Fitting a nanobody to a mixed surface on shikimate kinase

A protein surface that mixes charged and greasy groups poses an awkward chemical problem. Its hydrophobic side chains gain from being covered, but its polar groups give up water when a binder arrives and need new partners in return. The site here, a patch of helices, strands and loops on shikimate kinase from Syntrophobacteraceae, was such a surface. Every structure and binding outcome below was predicted by computer, and none was measured.

The target sequence: MKKGKIALIGFRATGKSLVGKILAMKTHWPLVDMDKELIASLGQDIDSYVRTYGWESFREAESKLLHALAERERLVVSTGGGVIERTVNREKLKEQFFVVWLRASPETIHARLLQDPETGANRPPLTHLPMENEIEEVLRRRAPLYEEIADLILDTDDASPEELVSRIILSAASS

The starting nanobody: DVQLVESGGGLVQPGGSLRLSCAASESLFSVYSMAWYRQGPGEQRELVAVIAWNGITRYADSVKGRFTISRDNAKNMVYLLMSNLRPEDTAVYYCNRVNSEPWGQGTQVTVSS

Computed backbone of the complex, before any changes:
């Protein structure tokens, strides 16, 4: 593989955690879930942290973790949906990782969040809009940023995690 | 799969000290946040100490100032230095990645006069 590490990017509920687990098993590389490690280091869930200290403080912690991971080899990183908000993170991801954008329609994302509301409870709202409209608005703004740095774009709406992982491995090996 | 092996427990008098060790088989151990937990007789397992991937440590109130968590990333080790032990510290101690399964057998610490 030309790049010795893989980053999964995309909005929440697009399958990054499950795809990441299977990818890690198949590659025999460790998986790092950035949100899980941030929660551990910050000592509270992301919603509570952001309510107390603000988004900018959270984004700084997120950047520090990403940059530390970028110095390692042979790992799969599942990123938070907002990791691409800071330019320095986009530059680091593009330079150091094979970047996979796991994409899903707003309708699929909404349906998945309704089935597992605990996933959403660890994230403060990004807007004042109802969830359906928030998903569409945030995704419209972020999609160009995901597209800018992705080496591979995969739609998760109708594909099995195993199929997605096979395509990731094949594409990463040929880059 | 990560294997975690706890050791270093034993019988100690109140006020004594012990150092627990946790050996991990994971090659990229340094990117994980690690923790010690304990479970006393008839009690639920409780978090004792955390050492995050970036070295930040946190402690349960009941052990703060007496216990020190540390890690050696070159050896894939986590340690718990327990000082000024009290009878209420008697428990089986477990290490693990934060919020992870499965659990090992743990190591027994018994503090009695």

Residues are numbered sequentially along each chain, without an antibody numbering scheme. The starting nanobody could not be placed reliably on the target, and each mutant was built on the best design so far.

Predicted affinity fell after the binder's valine 31 was changed to tyrosine, in CDR1, and isoleucine 56 to valine, in CDR2. Neither this mutant nor its parent settled into a trustworthy position, so there were no contacts to explain the drop. The starting design stayed.

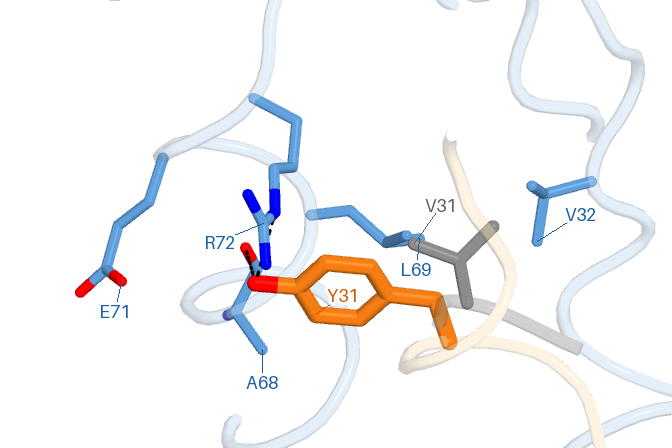
Valine 31 to tyrosine near the target's Val32, Leu69 and Arg72, with the old side chain in gray, the new one in orange and target residues in blue. Only one of the repeated predictions is pictured each time, with dashes for its possible hydrogen bonds; the text goes by what most predictions agree on, which may be fewer bonds.

Changing leucine 28 to alanine in CDR1 produced a predicted gain in binding. The nanobody now had a credible position, with Ala28 resting against the target's Pro30. A methyl group can meet a proline ring at close range, and the longer leucine may have been too bulky to let the loop approach. This became the best design so far.

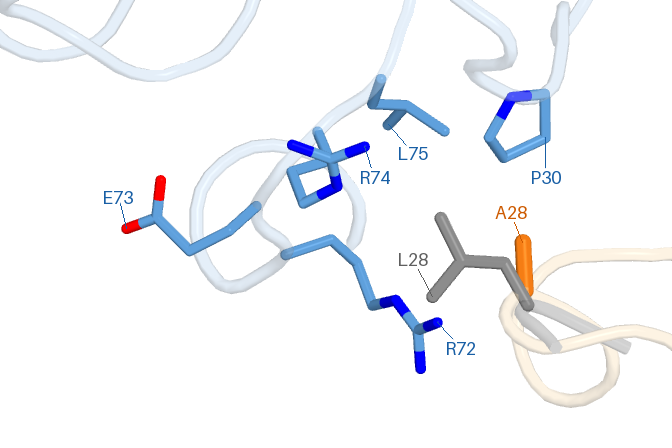
Leucine 28 to alanine, with the target's Pro30, Arg72 and Leu75.

The mutant with tryptophan 53 to tyrosine and isoleucine 56 to asparagine, both in CDR2, was predicted to bind about as well as the best design so far. Trp53 had lain across the target's helical Lys64, Leu65 and Ala68. The smaller tyrosine leaned on Ser41 and Leu65 and hydrogen bonded to the Leu65 backbone, while the binder's Arg58 lost its bond to the target's Ser41 backbone. Position 56 only grazed Ser41 either way. Gains and losses apparently balanced, and the mutations were not kept.

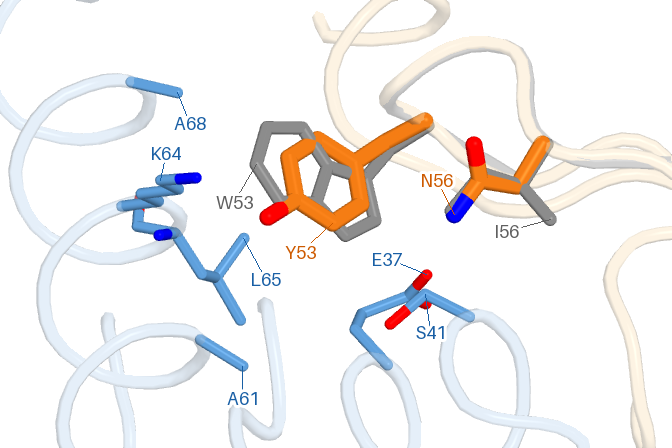
Tryptophan 53 to tyrosine and isoleucine 56 to asparagine, with the target's Ser41, Lys64, Leu65 and Ala68.

When tyrosine 32 was changed to lysine and serine 33 to glycine in CDR1, modelled binding went down steeply. Tyr32 had hydrogen bonded to the target's Leu31 backbone and covered its Val32, while Ser33 had bonded to the target's Glu37 through both backbone and side chain. The mutant could no longer be placed reliably. Either the missing ring or the missing hydroxyl of Ser33 could have been responsible, and the pair was discarded.

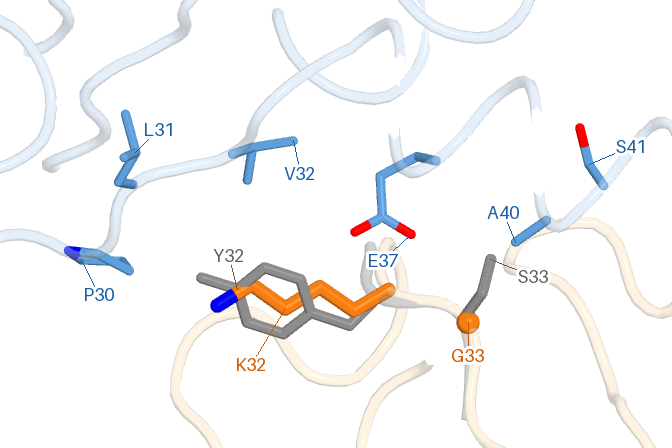
Tyrosine 32 to lysine and serine 33 to glycine, with the target's Leu31, Val32 and Glu37.

The effect of serine 33 to asparagine alone was a large reduction in predicted binding. Serine's hold on the target's Glu37 gave way to an uncertain placement of the whole nanobody. Asparagine can also donate hydrogen bonds, so polarity was evidently not enough. The carboxylate probably needed a short donor that let the backbone come close too. Serine stayed.

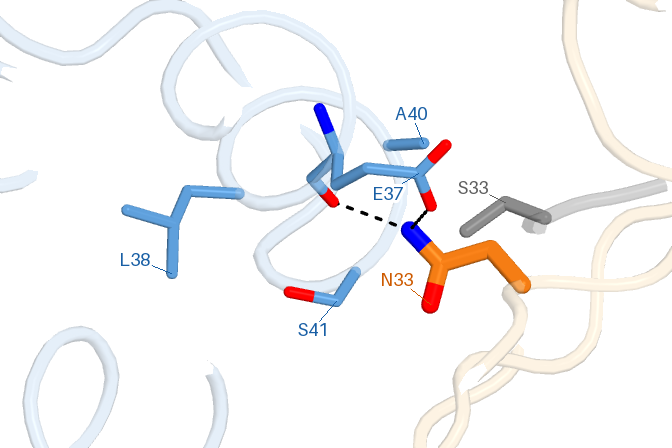
Serine 33 to asparagine, with the target's Glu37, Ala40 and Ser41.

Set against the best design so far, a mutant with tyrosine 32 to valine and arginine 58 to histidine proved superior in the predictions. The binder's Val32 gave up tyrosine's hydrogen bond and only brushed the target's Val32 and Glu37. In CDR2, Arg58 had bonded to the backbone of the target's Ser41 and Leu42, whereas His58 bonded to that of Ala40, Ser41 and Gly43 and nestled against the latter two. Helix ends expose backbone groups that lack partners, and a compact imidazole may have suited them, although the credit could not be divided. Both mutations were carried forward.

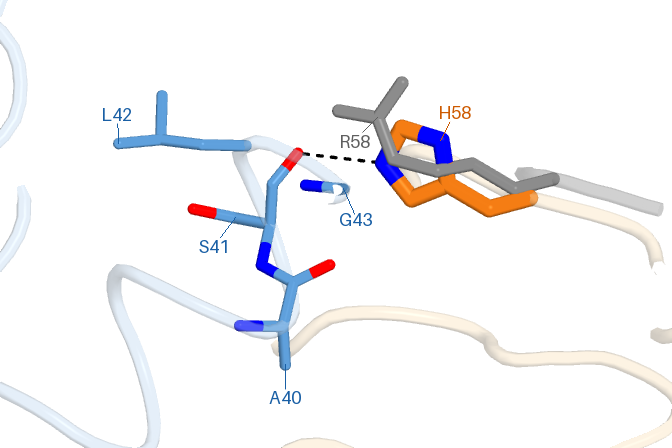
Arginine 58 to histidine, with the target's Ala40, Ser41, Leu42 and Gly43.

Computed affinity dropped sharply after asparagine 54 to leucine and isoleucine 56 to histidine in CDR2. Both original residues had only skimmed the target's Ser41. His56 did the same, and Leu54 now lay against the target's Lys64. Leucine offers nothing to a nearby hydroxyl or amine, but the contacts did not account for so large a loss. Neither mutation was kept.

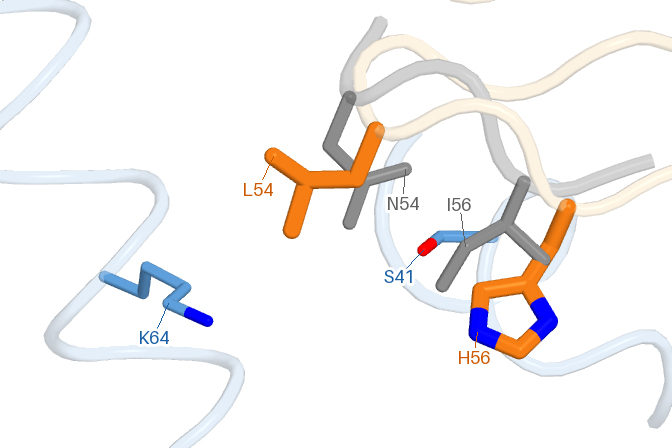
Asparagine 54 to leucine and isoleucine 56 to histidine, with the target's Ser41 and Lys64.

Introduced at the same positions, asparagine 54 to aspartate and isoleucine 56 to lysine produced a large predicted gain. Asp54 turned a glancing contact with the target's Ser41 into a hydrogen bond, plausibly because a carboxylate is a strong acceptor for a hydroxyl. Lys56 remained at the fringe. The binder's Trp53 also gained contact with the target's Glu37, while its Val98 left the target's Ala40. The contacts pointed toward aspartate, but lysine could have contributed. This became the best design so far.

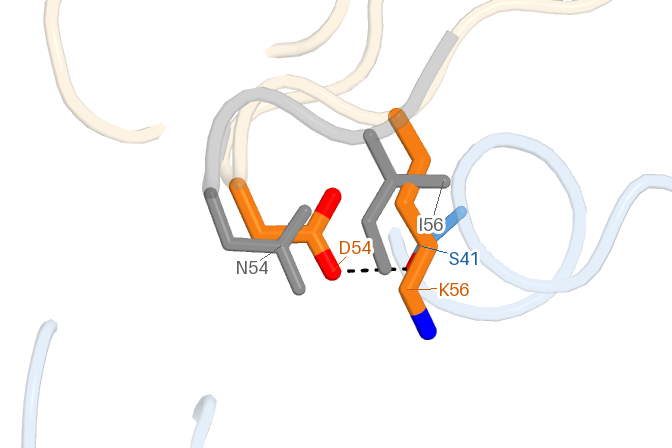
Asparagine 54 to aspartate and isoleucine 56 to lysine, with the target's Ser41.

The mutant with alanine 52 to serine in CDR2 and arginine 97 to lysine in CDR3 was predicted to bind worse. Position 52 sat against the target's Ser41 either way. Arg97, however, had both hydrogen bonded to the target's Leu31 backbone and formed a salt bridge with Glu37, and lysine kept only a faint touch on Leu31. Arginine's broad guanidinium can span partners that a single amine cannot, which was the likelier explanation. Both mutations were dropped.

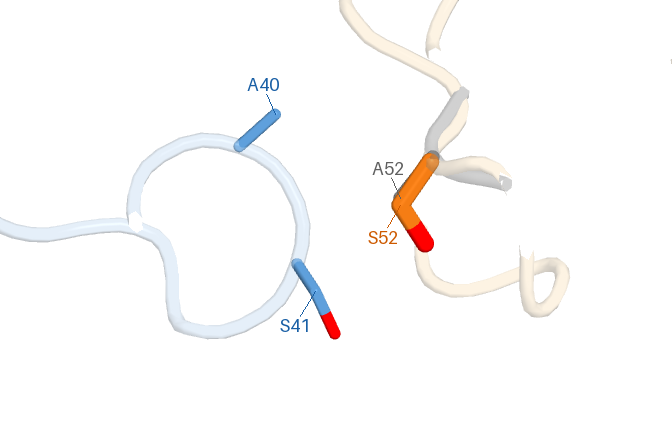
Alanine 52 to serine, with the target's Ala40 and Ser41.

With the binder's valine 32 changed to phenylalanine and histidine 58 to arginine, expected binding went down. Phe32 made fuller contact than valine, covering the target's Pro30 and Val32. But Arg58 kept only the Ala40 backbone bond from histidine's set, and the binder's Arg97 lost its salt bridge to the target's Glu37. The added hydrophobic contact seemingly could not pay for the polar losses, so Val32 and His58 stayed.

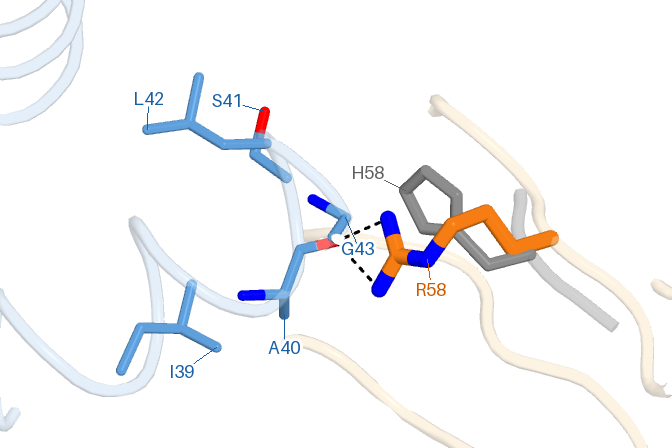
Histidine 58 to arginine, with the target's Ala40, Ser41 and Gly43.

Alanine 28 to aspartate in CDR1, together with valine 50 to leucine in CDR2, reduced predicted binding. Asp28 traded contact with the target's Pro30 for a salt bridge to Arg72. Leu50 pressed more fully on the target's Ala40, and the binder's Val32 on Glu37. Meanwhile, the binder's Ser27 lost its backbone bond to Arg72, and His58 its bond to the target's Gly43. The larger side chains may have nudged both loops out of place, and neither was retained.

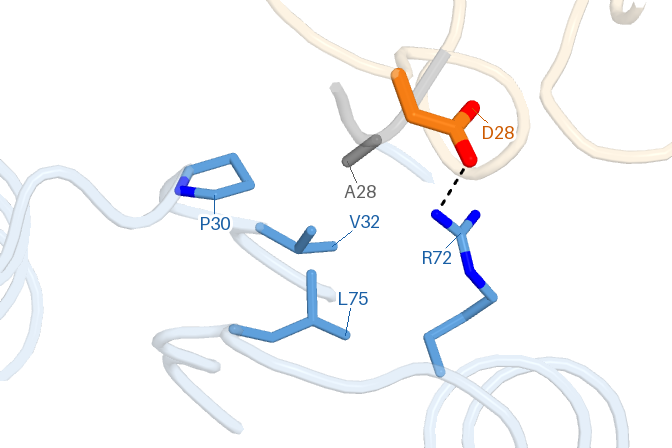
Alanine 28 to aspartate, with the target's Pro30 and Arg72.

A mutant with glutamate 26 to aspartate and serine 33 to phenylalanine, both in CDR1, was far inferior to the best design so far in the predictions. Glu26 had scarcely reached the target's Pro30, whereas Ser33 had been bonded to Glu37, and the mutant had no dependable position. Given the asparagine result, a bulky ring without a donor at position 33 was the stronger suspect. The pair was set aside.

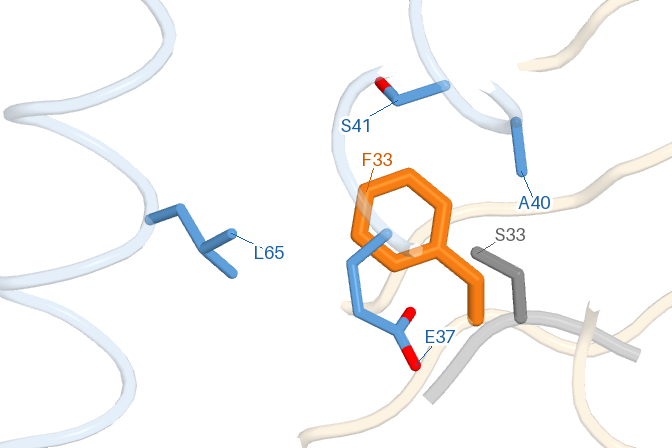
Serine 33 to phenylalanine, with the target's Glu37, Ala40 and Ser41.

Predicted affinity improved after serine 30 to aspartate in CDR1 and asparagine 99 to aspartate in CDR3. Ser30 had hydrogen bonded to the target's Arg72, and Asp30 lay against it in a salt bridge. Asn99 had hardly met the target's Lys36, whereas Asp99 rested on it and hydrogen bonded to it through the binder's backbone. Each acid faced a basic residue, so charge complementarity was a reasonable explanation, though neither was tested alone. Both joined the best design so far.

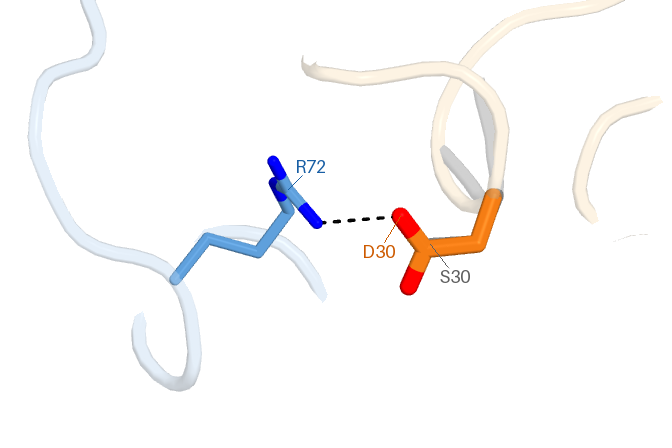
Serine 30 to aspartate, with the target's Arg72.

Changing aspartate 54 to asparagine and aspartate 99 to glutamine produced a predicted loss. Asn54 no longer hydrogen bonded to the target's Ser41, and the binder's Trp53 left Glu37 as its Val98 returned to the target's Ala40. Gln99 kept the same contacts with the target's Lys36, minus the charge. The reversal around position 54, with Lys56 still present, strengthened the case for Asp54 without isolating it. Both aspartates stayed.

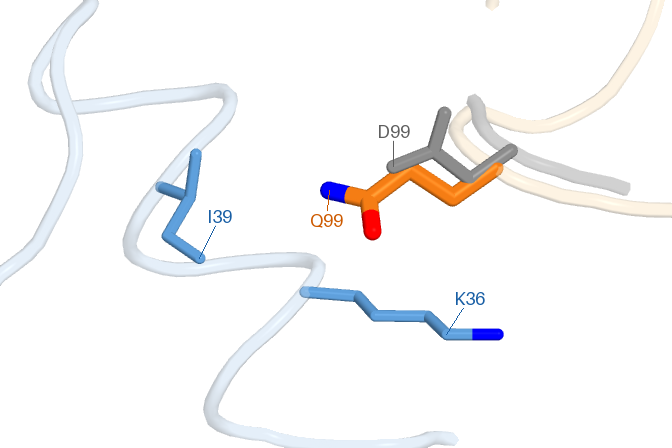
Aspartate 99 to glutamine, with the target's Lys36 and Ile39.

Next to the best design so far, the aspartate 30 to glutamate mutant was computed to bind about equally well. It kept the salt bridge to the target's Arg72 but no longer lay closely against that residue. Charge seemed to matter more here than exact length, and aspartate was retained.

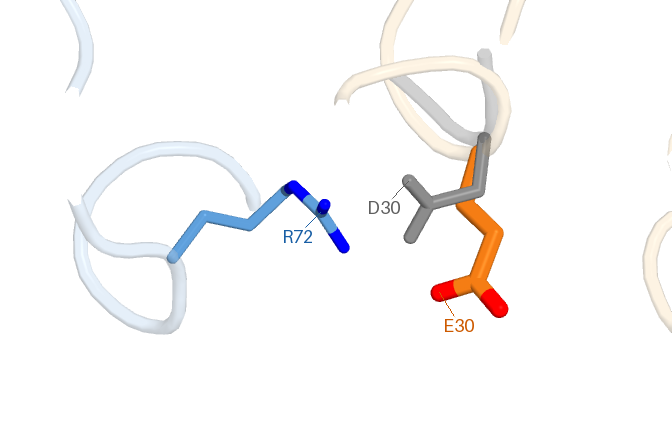
Aspartate 30 to glutamate, with the target's Arg72.

When serine 33 was changed to leucine, modelled binding went down sharply. In place of serine's hydrogen bonds to the target's Glu37, there was again no reliable placement. Leucine probably crowded the carboxylate while offering it no side-chain partner, and it was rejected.

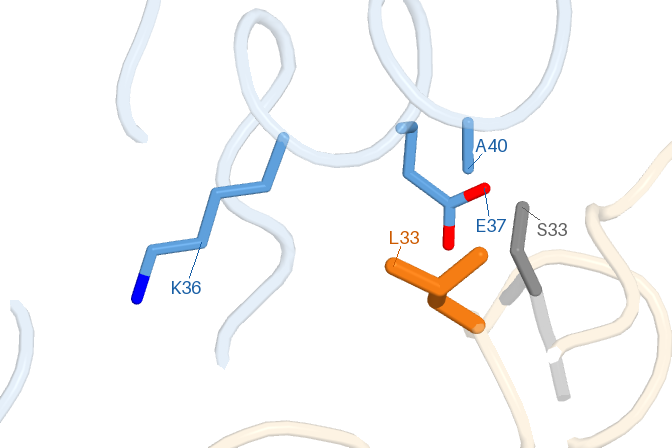
Serine 33 to leucine, with the target's Lys36, Glu37 and Ala40.

The best design overall carried Ala28, Asp30, Val32, Asp54, Lys56, His58 and Asp99. It had a confidently modelled interface and was predicted to bind far better than the start.

Its sequence: DVQLVESGGGLVQPGGSLRLSCAASESAFDVVSMAWYRQGPGEQRELVAVIAWDGKTHYADSVKGRFTISRDNAKNMVYLLMSNLRPEDTAVYYCNRVDSEPWGQGTQVTVSS

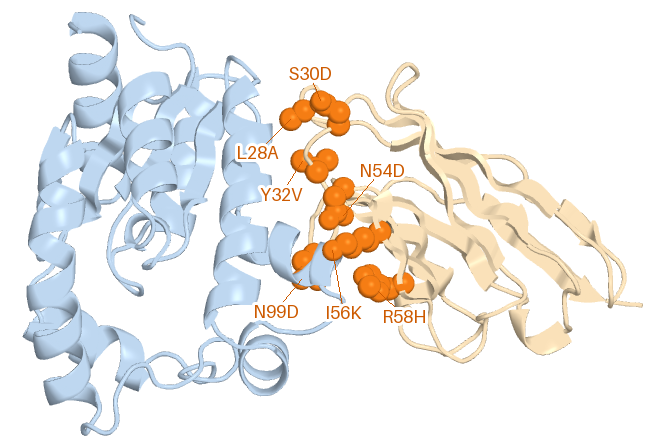
The whole final complex, with the target in pale blue, the binder in pale orange and the side chains that differ from the start as orange spheres.

The predictions favored a binder organized around the target's Glu37, held by the small hydroxyl and backbone of Ser33 and by Arg97, which also reached the target's Leu31 backbone. Around that center, they favored designs with an acid at position 30 facing the target's Arg72, Asp99 beside its Lys36, Asp54 bonded to its Ser41, and His58 along the backbone from Ala40 to Gly43. The evidence for most of these came from paired mutations.

The preferred hydrophobic contacts were mostly compact: binder Ala28 on target Pro30, Val31 on Leu69 and Arg72, and Val50 and Ala52 on Ala40. The binder's Trp53 supplied a broad ring over the target's Lys64, Leu65 and Ala68, where a tyrosine-bearing mutant did about as well. Above all, the predictions argued against replacing Ser33, since every substitute tried came with a large loss. They also disfavored designs with bulk at position 28, leucine at 54 or lysine at 97, and those that gained new contacts at the cost of established hydrogen bonds and the salt bridge to Glu37.